# Single swaps in a minibinder against a YecA family protein

The starting design is a 68-residue helical minibinder that sits against a largely helical surface of its target, a YecA family protein from Kangiellaceae. All structures and outcomes here come from prediction, and none from experiment.

Target sequence, possibly one domain of the protein: MNYLQINEFCQKYLPDLTGSELAGMLHGLVGHGFVPEAGRWPQQMSDFLANGEALGQQAEDELEQIIAFTQKDYQPESFTIELIIPDDDSPIDHRAQALGEWCQGYLTGYGLIKQEKELDDAAQEALRDMSEIAKIDFSIEDDNSEELESAFMTISEHVKMSAQIIFQSNKAVPMAPQNKQIH

Starting binder: NNSEDASNMSFADKVKLHEKLKKKAKKLVKEGKLTKEEVAEIILKIAKDKGLPYAMRELLKQYIQKLQ

The two are predicted to dock like this:
Amino acid sequence: MNYLQINEFCQKYLPDLTGSELAGMLHGLVGHGFVPEAGRWPQQMSDFLANGEALGQQAEDELEQIIAFTQKDYQPESFTIELIIPDDDSPIDHRAQALGEWCQGYLTGYGLIKQEKELDDAAQEALRDMSEIAKIDFSIEDDNSEELESAFMTISEHVKMSAQIIFQSNKAVPMAPQNKQIH
Amino acid sequence: NNSEDASNMSFADKVKLHEKLKKKAKKLVKEGKLTKEEVAEIILKIAKDKGLPYAMRELLKQYIQKLQ
């Protein structure tokens, strides 16, 4: 599943969102511990994404696949997070705008889940950094494309690391203990 | 210069410092006088003393481990 497919889903069913915003929002929800519960998740998604309006069975079926795709990035065997932005040969201003949309989406999705657990300092910092990245001015000058490409890569890796830090901070699973009565 | 404290740095300034530290780490490893572990100790101490975010310090650690 890729940027084009998720963007087309939004154009068809959620026209007020870009694919990067939707992907970000789903990452924020998962990062804050959202798990789709059968019989409840379609109404929850309607409330989160569509102002309570029903999405319809076709959109729900496709959205379920997008949610499952998002959840895979947080499995123990996963090595990377998929940001869902235009590919590397796309103009940097389009990629930078989409990264900002992803970060804005992430913060929105994260905020939709009630904060029940105290965040550690690294996760609080990661959320603040996500907010700073979401504010980046998309009128980035193109005078020095090598510096811009290097900065974009660094910022993108920071976003992925931040999402992992936040997810791990909210995860209730202890480190592989040999005696579970401690928890 | 008293404006190098990360508490006064914009996020863009933190990115620039991160890139500078990557270049420093690569140079130290290439010189061959220090192990990667020793280089990581030096670089991560500088990053922490300058107040770089935890995420940037972890990325620096991963970068240094993959050098050569």

From the binder's first helix, F11 lies against target D129, E132, I133 and H158, while V15, H18 and E19 gather around target T154. Binder P53, in a loop, leads into the third helix, where Y54 reaches target A122, E125 and I165, and A55, M56, E58 and L59 cover target E157, H158 and M161.

Each mutant is built on and compared with the baseline, the best design so far. Swapped residues always belong to the binder.

## 1. S3A

The S3A swap is predicted to be neutral for binding. Neither serine nor alanine makes lasting contact with the target from this loop near the N-terminus, and the baseline stands.

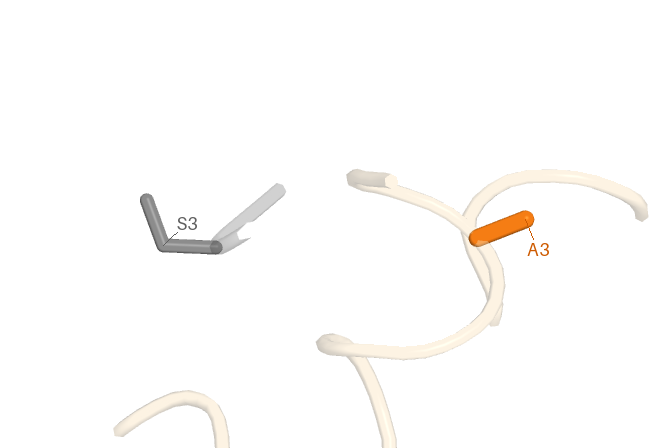
S3A, with the old binder laid onto the new pose, the old side chain gray and the new one orange; target residues, otherwise blue, are too distant to be drawn. These views use one predicted model apiece and draw its polar contacts as dashes; some don't hold up in repeat predictions, and the text doesn't count them.

## 2. D13E

D13E yields a mutant expected to grip the target about as firmly as the baseline. The longer acid in the first helix still finds no partner. Binder P53 loses its contact with target D129 at no apparent cost, and D13 stays.

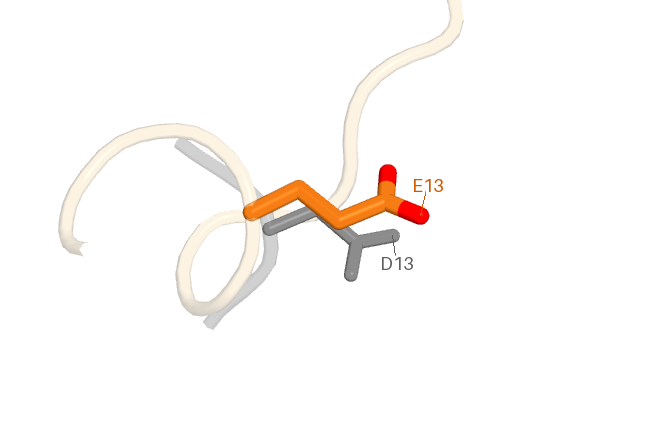
D13E, with no target residue near enough to draw.

## 3. A55S

With A55S, the mutant is a far looser predicted binder than the baseline. Alanine in the third helix rests on target M161. Serine keeps that contact and hydrogen-bonds to target H158. Elsewhere, binder F11 gains a backbone hydrogen bond to target E132, binder K14 forms a salt bridge with target D129, and binder P53 leaves D129. These contacts do not explain the loss, though a hydroxyl may be costly to bury in a snug site. A55 stays.

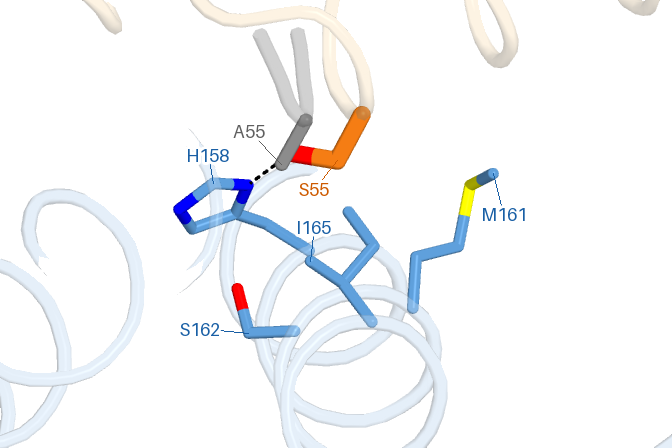
A55S beside target H158, M161, S162 and I165.

## 4. K50Y

For K50Y, the prediction is no real difference. Neither lysine nor tyrosine engages the target from this spot in the second helix. The contact between binder P53 and target D129 drops out again, and the baseline is unchanged.

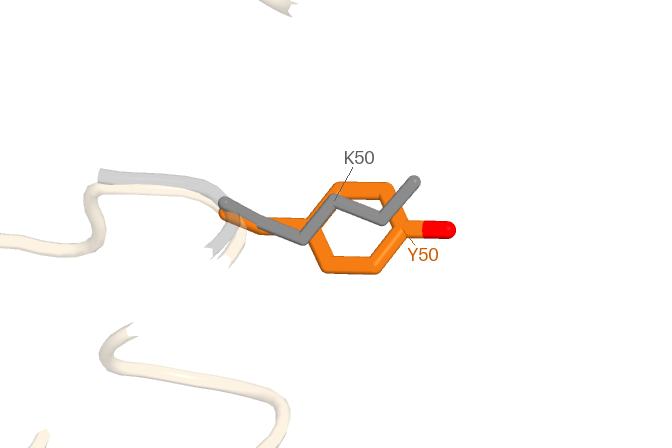
K50Y, with no target residue close enough to show.

## 5. Y54K

In the third helix, Y54K weakens predicted binding. Lysine preserves tyrosine's contacts with target A122 and I165 and its backbone hydrogen bond to target E125, and binder A55 gains contact with target H158. Since no partner is lost, the cause is uncertain, but a flexible, charged chain may cover these nonpolar residues less well than a flat ring. Y54 is retained.

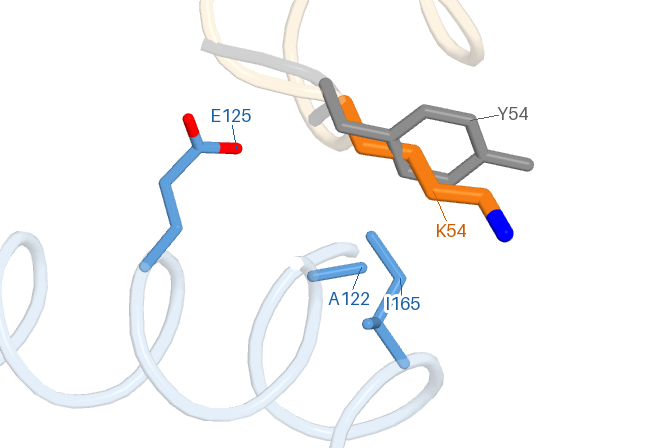
Y54K with target A122, E125 and I165.

## 6. P53H

Carrying P53H, the modelled complex appears far less stable than the baseline. Proline nestles against target E125, D129 and H158, whereas the mutant cannot be placed on the target with confidence. Proline's compact, rigid ring plausibly both fits the site and shapes the entry to the third helix. P53 stays.

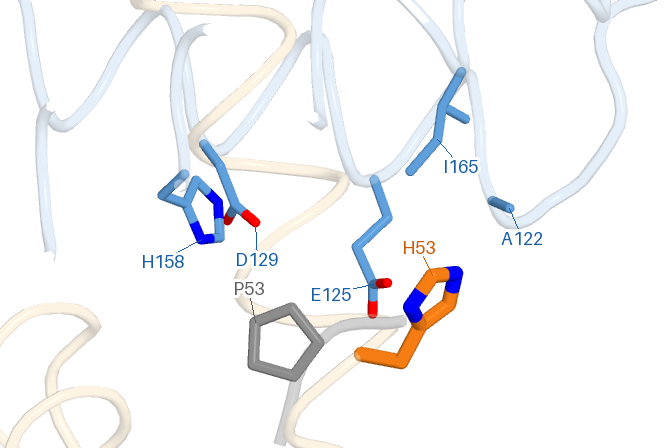
P53H laid onto the earlier design's pose, with target A122, E125, D129, H158 and I165.

## 7. Y54W

The Y54W swap badly hurts predicted binding and is dropped. Tryptophan still touches target I165 but loses both target A122 and the backbone hydrogen bond to target E125. Aromatic character alone is evidently insufficient, and the larger ring system may not seat where tyrosine does.

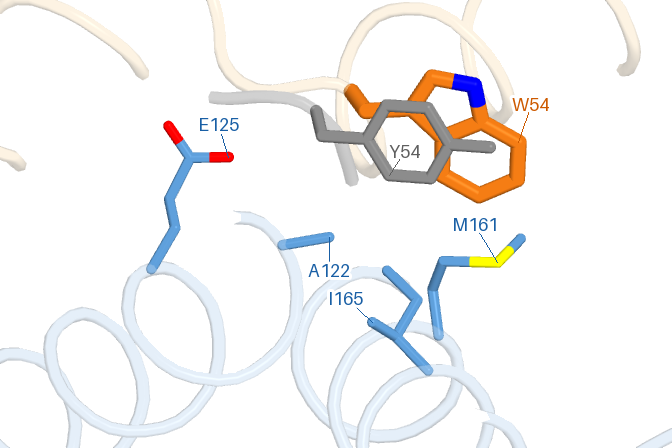
Y54W among target A122, E125, M161 and I165.

## 8. L59F

L59F yields a mutant predicted to hold the target much less firmly than the baseline. From the third helix, leucine spans target E157, H158 and M161, while phenylalanine retains only E157. Binder P53 also loses target D129, but neutral mutants share that change. The likelier cause is a rigid ring fitting poorly where a branched chain sat, and L59 stays.

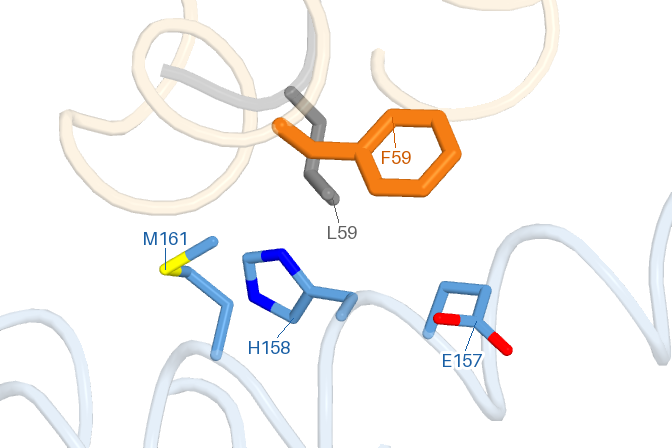
L59F facing target E157, H158 and M161.

## 9. E19I

The E19I mutant is a tighter predicted binder than the baseline. Glutamate in the first helix hydrogen-bonds to target S150 and T154. Isoleucine gives up those bonds for nonpolar contact with T154, and binder A55 gains contact with target H158. Covering the threonine's methyl group may be worth more than hydrogen bonds that compete with water. This mutant becomes the baseline.

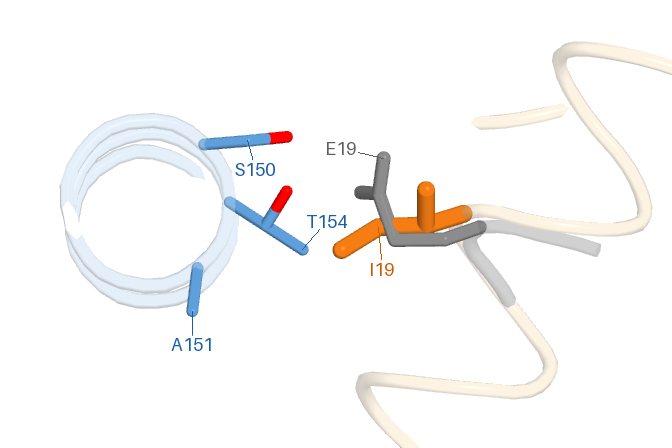
E19I next to target S150, A151 and T154.

## 10. A12M

For A12M, the predicted outcome is better binding. Alanine in the first helix makes no lasting contact, whereas methionine reaches target I136, E141 and I155. Its long, flexible chain probably buries nonpolar surface on the isoleucines that was previously unused. The new baseline carries both E19I and A12M.

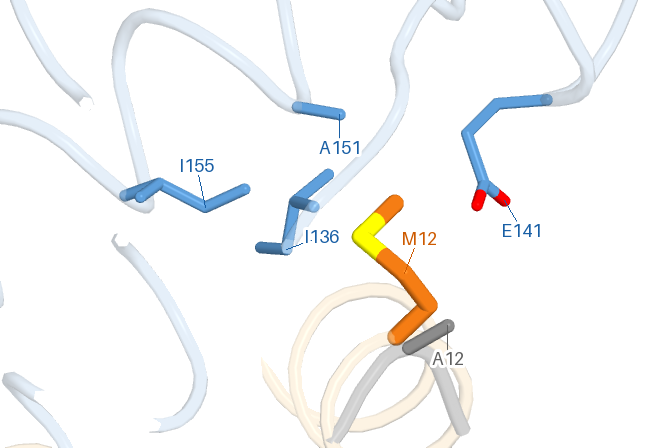
A12M with target I136, E141, A151 and I155.

## 11. A55Y

Back in the third helix, A55Y sharply weakens predicted binding. The baseline's alanine sits against target H158 and M161, but tyrosine leaves the complex without a reliable modelled arrangement. Together with the serine result, this suggests a site with little room for more than a methyl group. A55 is kept.

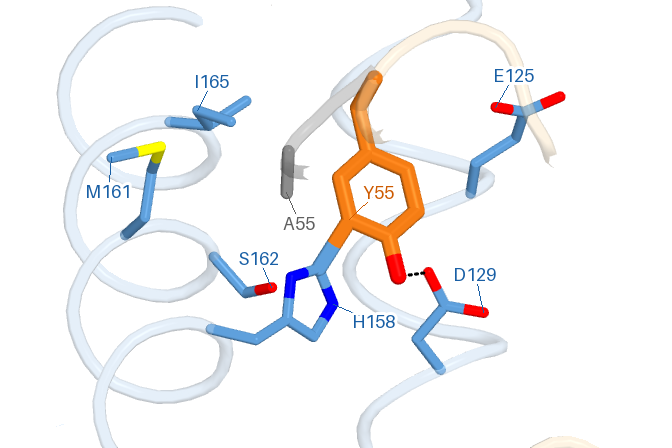
A55Y amid target E125, D129, H158, M161, S162 and I165.

## 12. Q62R

With Q62R, the modelled complex appears about as stable as the baseline. Glutamine in the third helix only grazes target M161, and arginine lies more fully against it. The added contact brings no clear benefit, perhaps because it is peripheral, so Q62 stays.

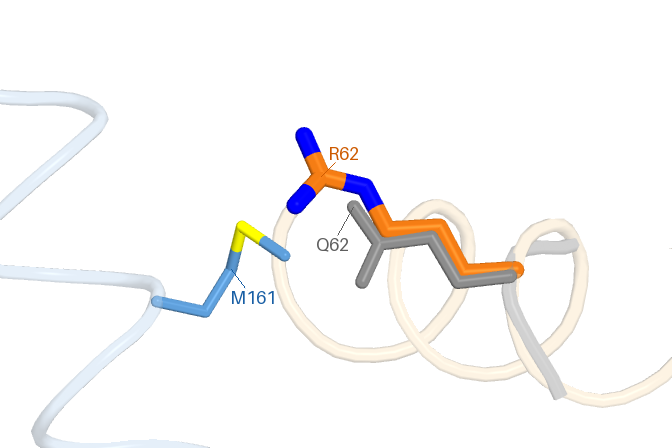
Q62R near target M161.

## 13. K33V

The K33V swap is neutral for predicted binding. This loop position has no persistent contact with the target as either lysine or valine, and the swap is not carried forward.

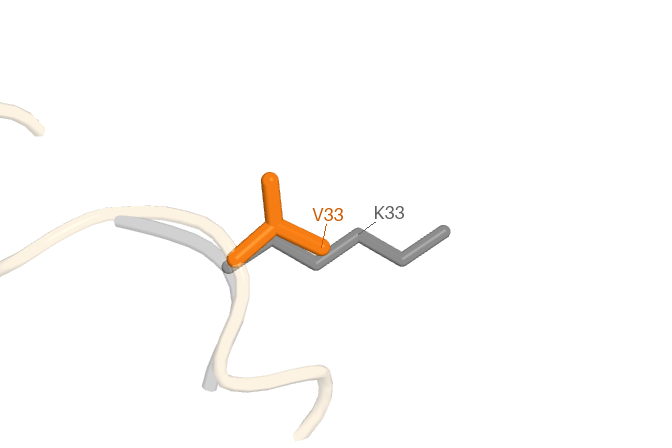
K33V, with no target residue within drawing range.

## 14. I19M

I19M yields a mutant whose computed grip roughly matches the baseline's. In the current baseline, isoleucine touches target S150 and T154. Methionine keeps both and adds target A151, while binder M12 loses target I136. The position seems to accept either nonpolar shape, and I19 remains.

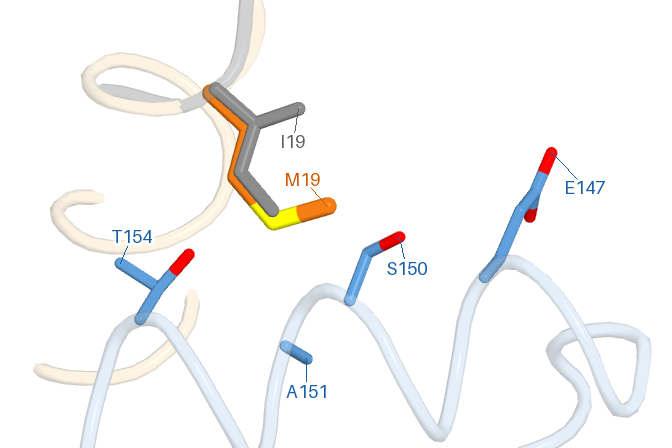
I19M alongside target E147, S150, A151 and T154.

## 15. H18S

The H18S mutant is predicted to be about as tight a binder as the baseline. Histidine in the first helix leans on target T154, which serine hardly reaches. Meanwhile, binder M12 picks up target F138, and binder K16 forms a salt bridge with target E141. Either the histidine contributes little or these gains offset its loss. H18 stays.

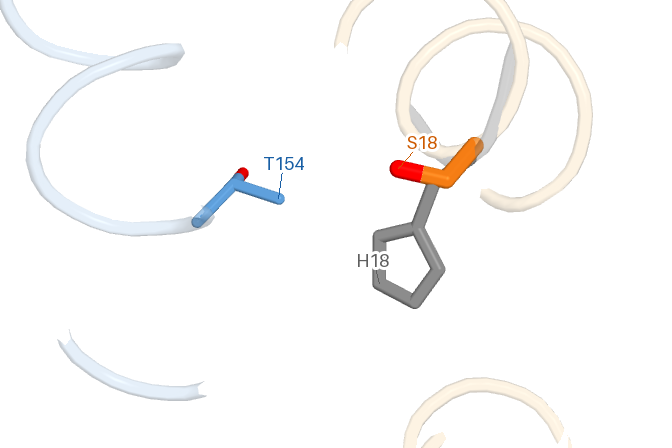
H18S beside target T154.

## 16. Y54Q

For Y54Q, the prediction is far worse binding. Glutamine keeps the backbone hydrogen bond to target E125 but loses target A122 and I165, so that bond alone appears insufficient. Both Y54 mutants that lose A122 suffer large setbacks, which suggests that bridging A122 and I165 matters. Y54 is retained.

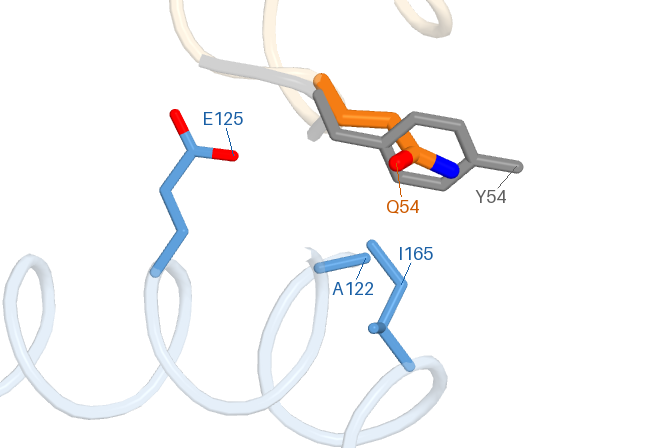
Y54Q with target A122, E125 and I165.

## 17. E58K

In the third helix, E58K leaves predicted binding essentially as it is. Both side chains rest on target M161, presumably through their methylene groups, which would explain why reversing the charge matters little. The baseline keeps E58.

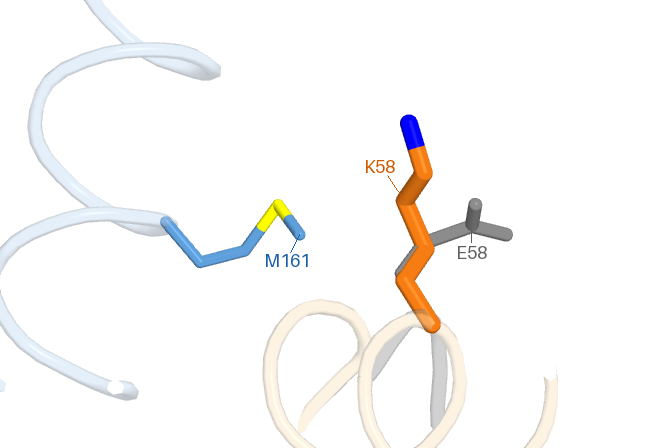
E58K against target M161.

## 18. M56F

Carrying M56F, the modelled complex appears less stable than the baseline. Methionine in the third helix touches target H158, and phenylalanine adds target T154. Binder M12 loses target I136, but it also does so in the neutral I19M mutant, so the contacts leave the result unexplained. A stiff ring may fit less well than a pliable chain. M56 stays.

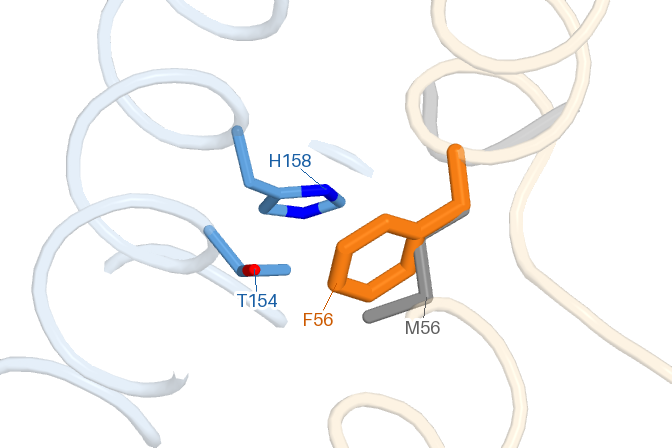
M56F with target T154 and H158.

## The final design

The best design carries A12M and E19I. It is predicted to bind better than the starting design, and its interface is modelled with confidence.

Final binder: NNSEDASNMSFMDKVKLHIKLKKKAKKLVKEGKLTKEEVAEIILKIAKDKGLPYAMRELLKQYIQKLQ

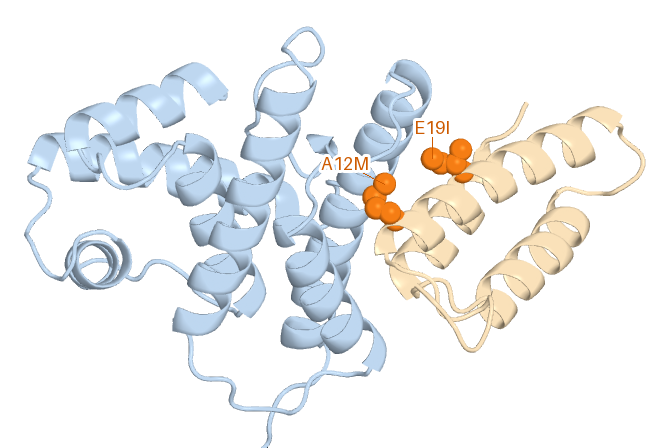
The final complex, with the target pale blue, the binder pale orange and the side chains that differ from the start as orange spheres.

## What this target wants from a binder

Along the binder's first helix, the predictions favor nonpolar coverage: methionine at 12 to reach target I136 and I155, and isoleucine or methionine at 19 over target T154. Binder F11 and V15 also sit in this interface, although no swap tests them.

Around the start of the third helix, the predictions favor a close fit from the original residues. These are proline at 53, tyrosine at 54 to bridge target A122 and I165, a small alanine at 55 against target H158 and M161, flexible methionine at 56, and branched leucine at 59. They argue against larger rings at any of these positions, against serine at 55, and against lysine or glutamine at 54.

Binder positions 18, 58 and 62 tolerate the swaps tried, as do the non-contacting positions 3, 13, 33 and 50. Extra hydrogen bonds or salt bridges do not by themselves signal better predicted binding. The predictions favor preserving the fit around target H158 and M161 while extending nonpolar contact from the first helix.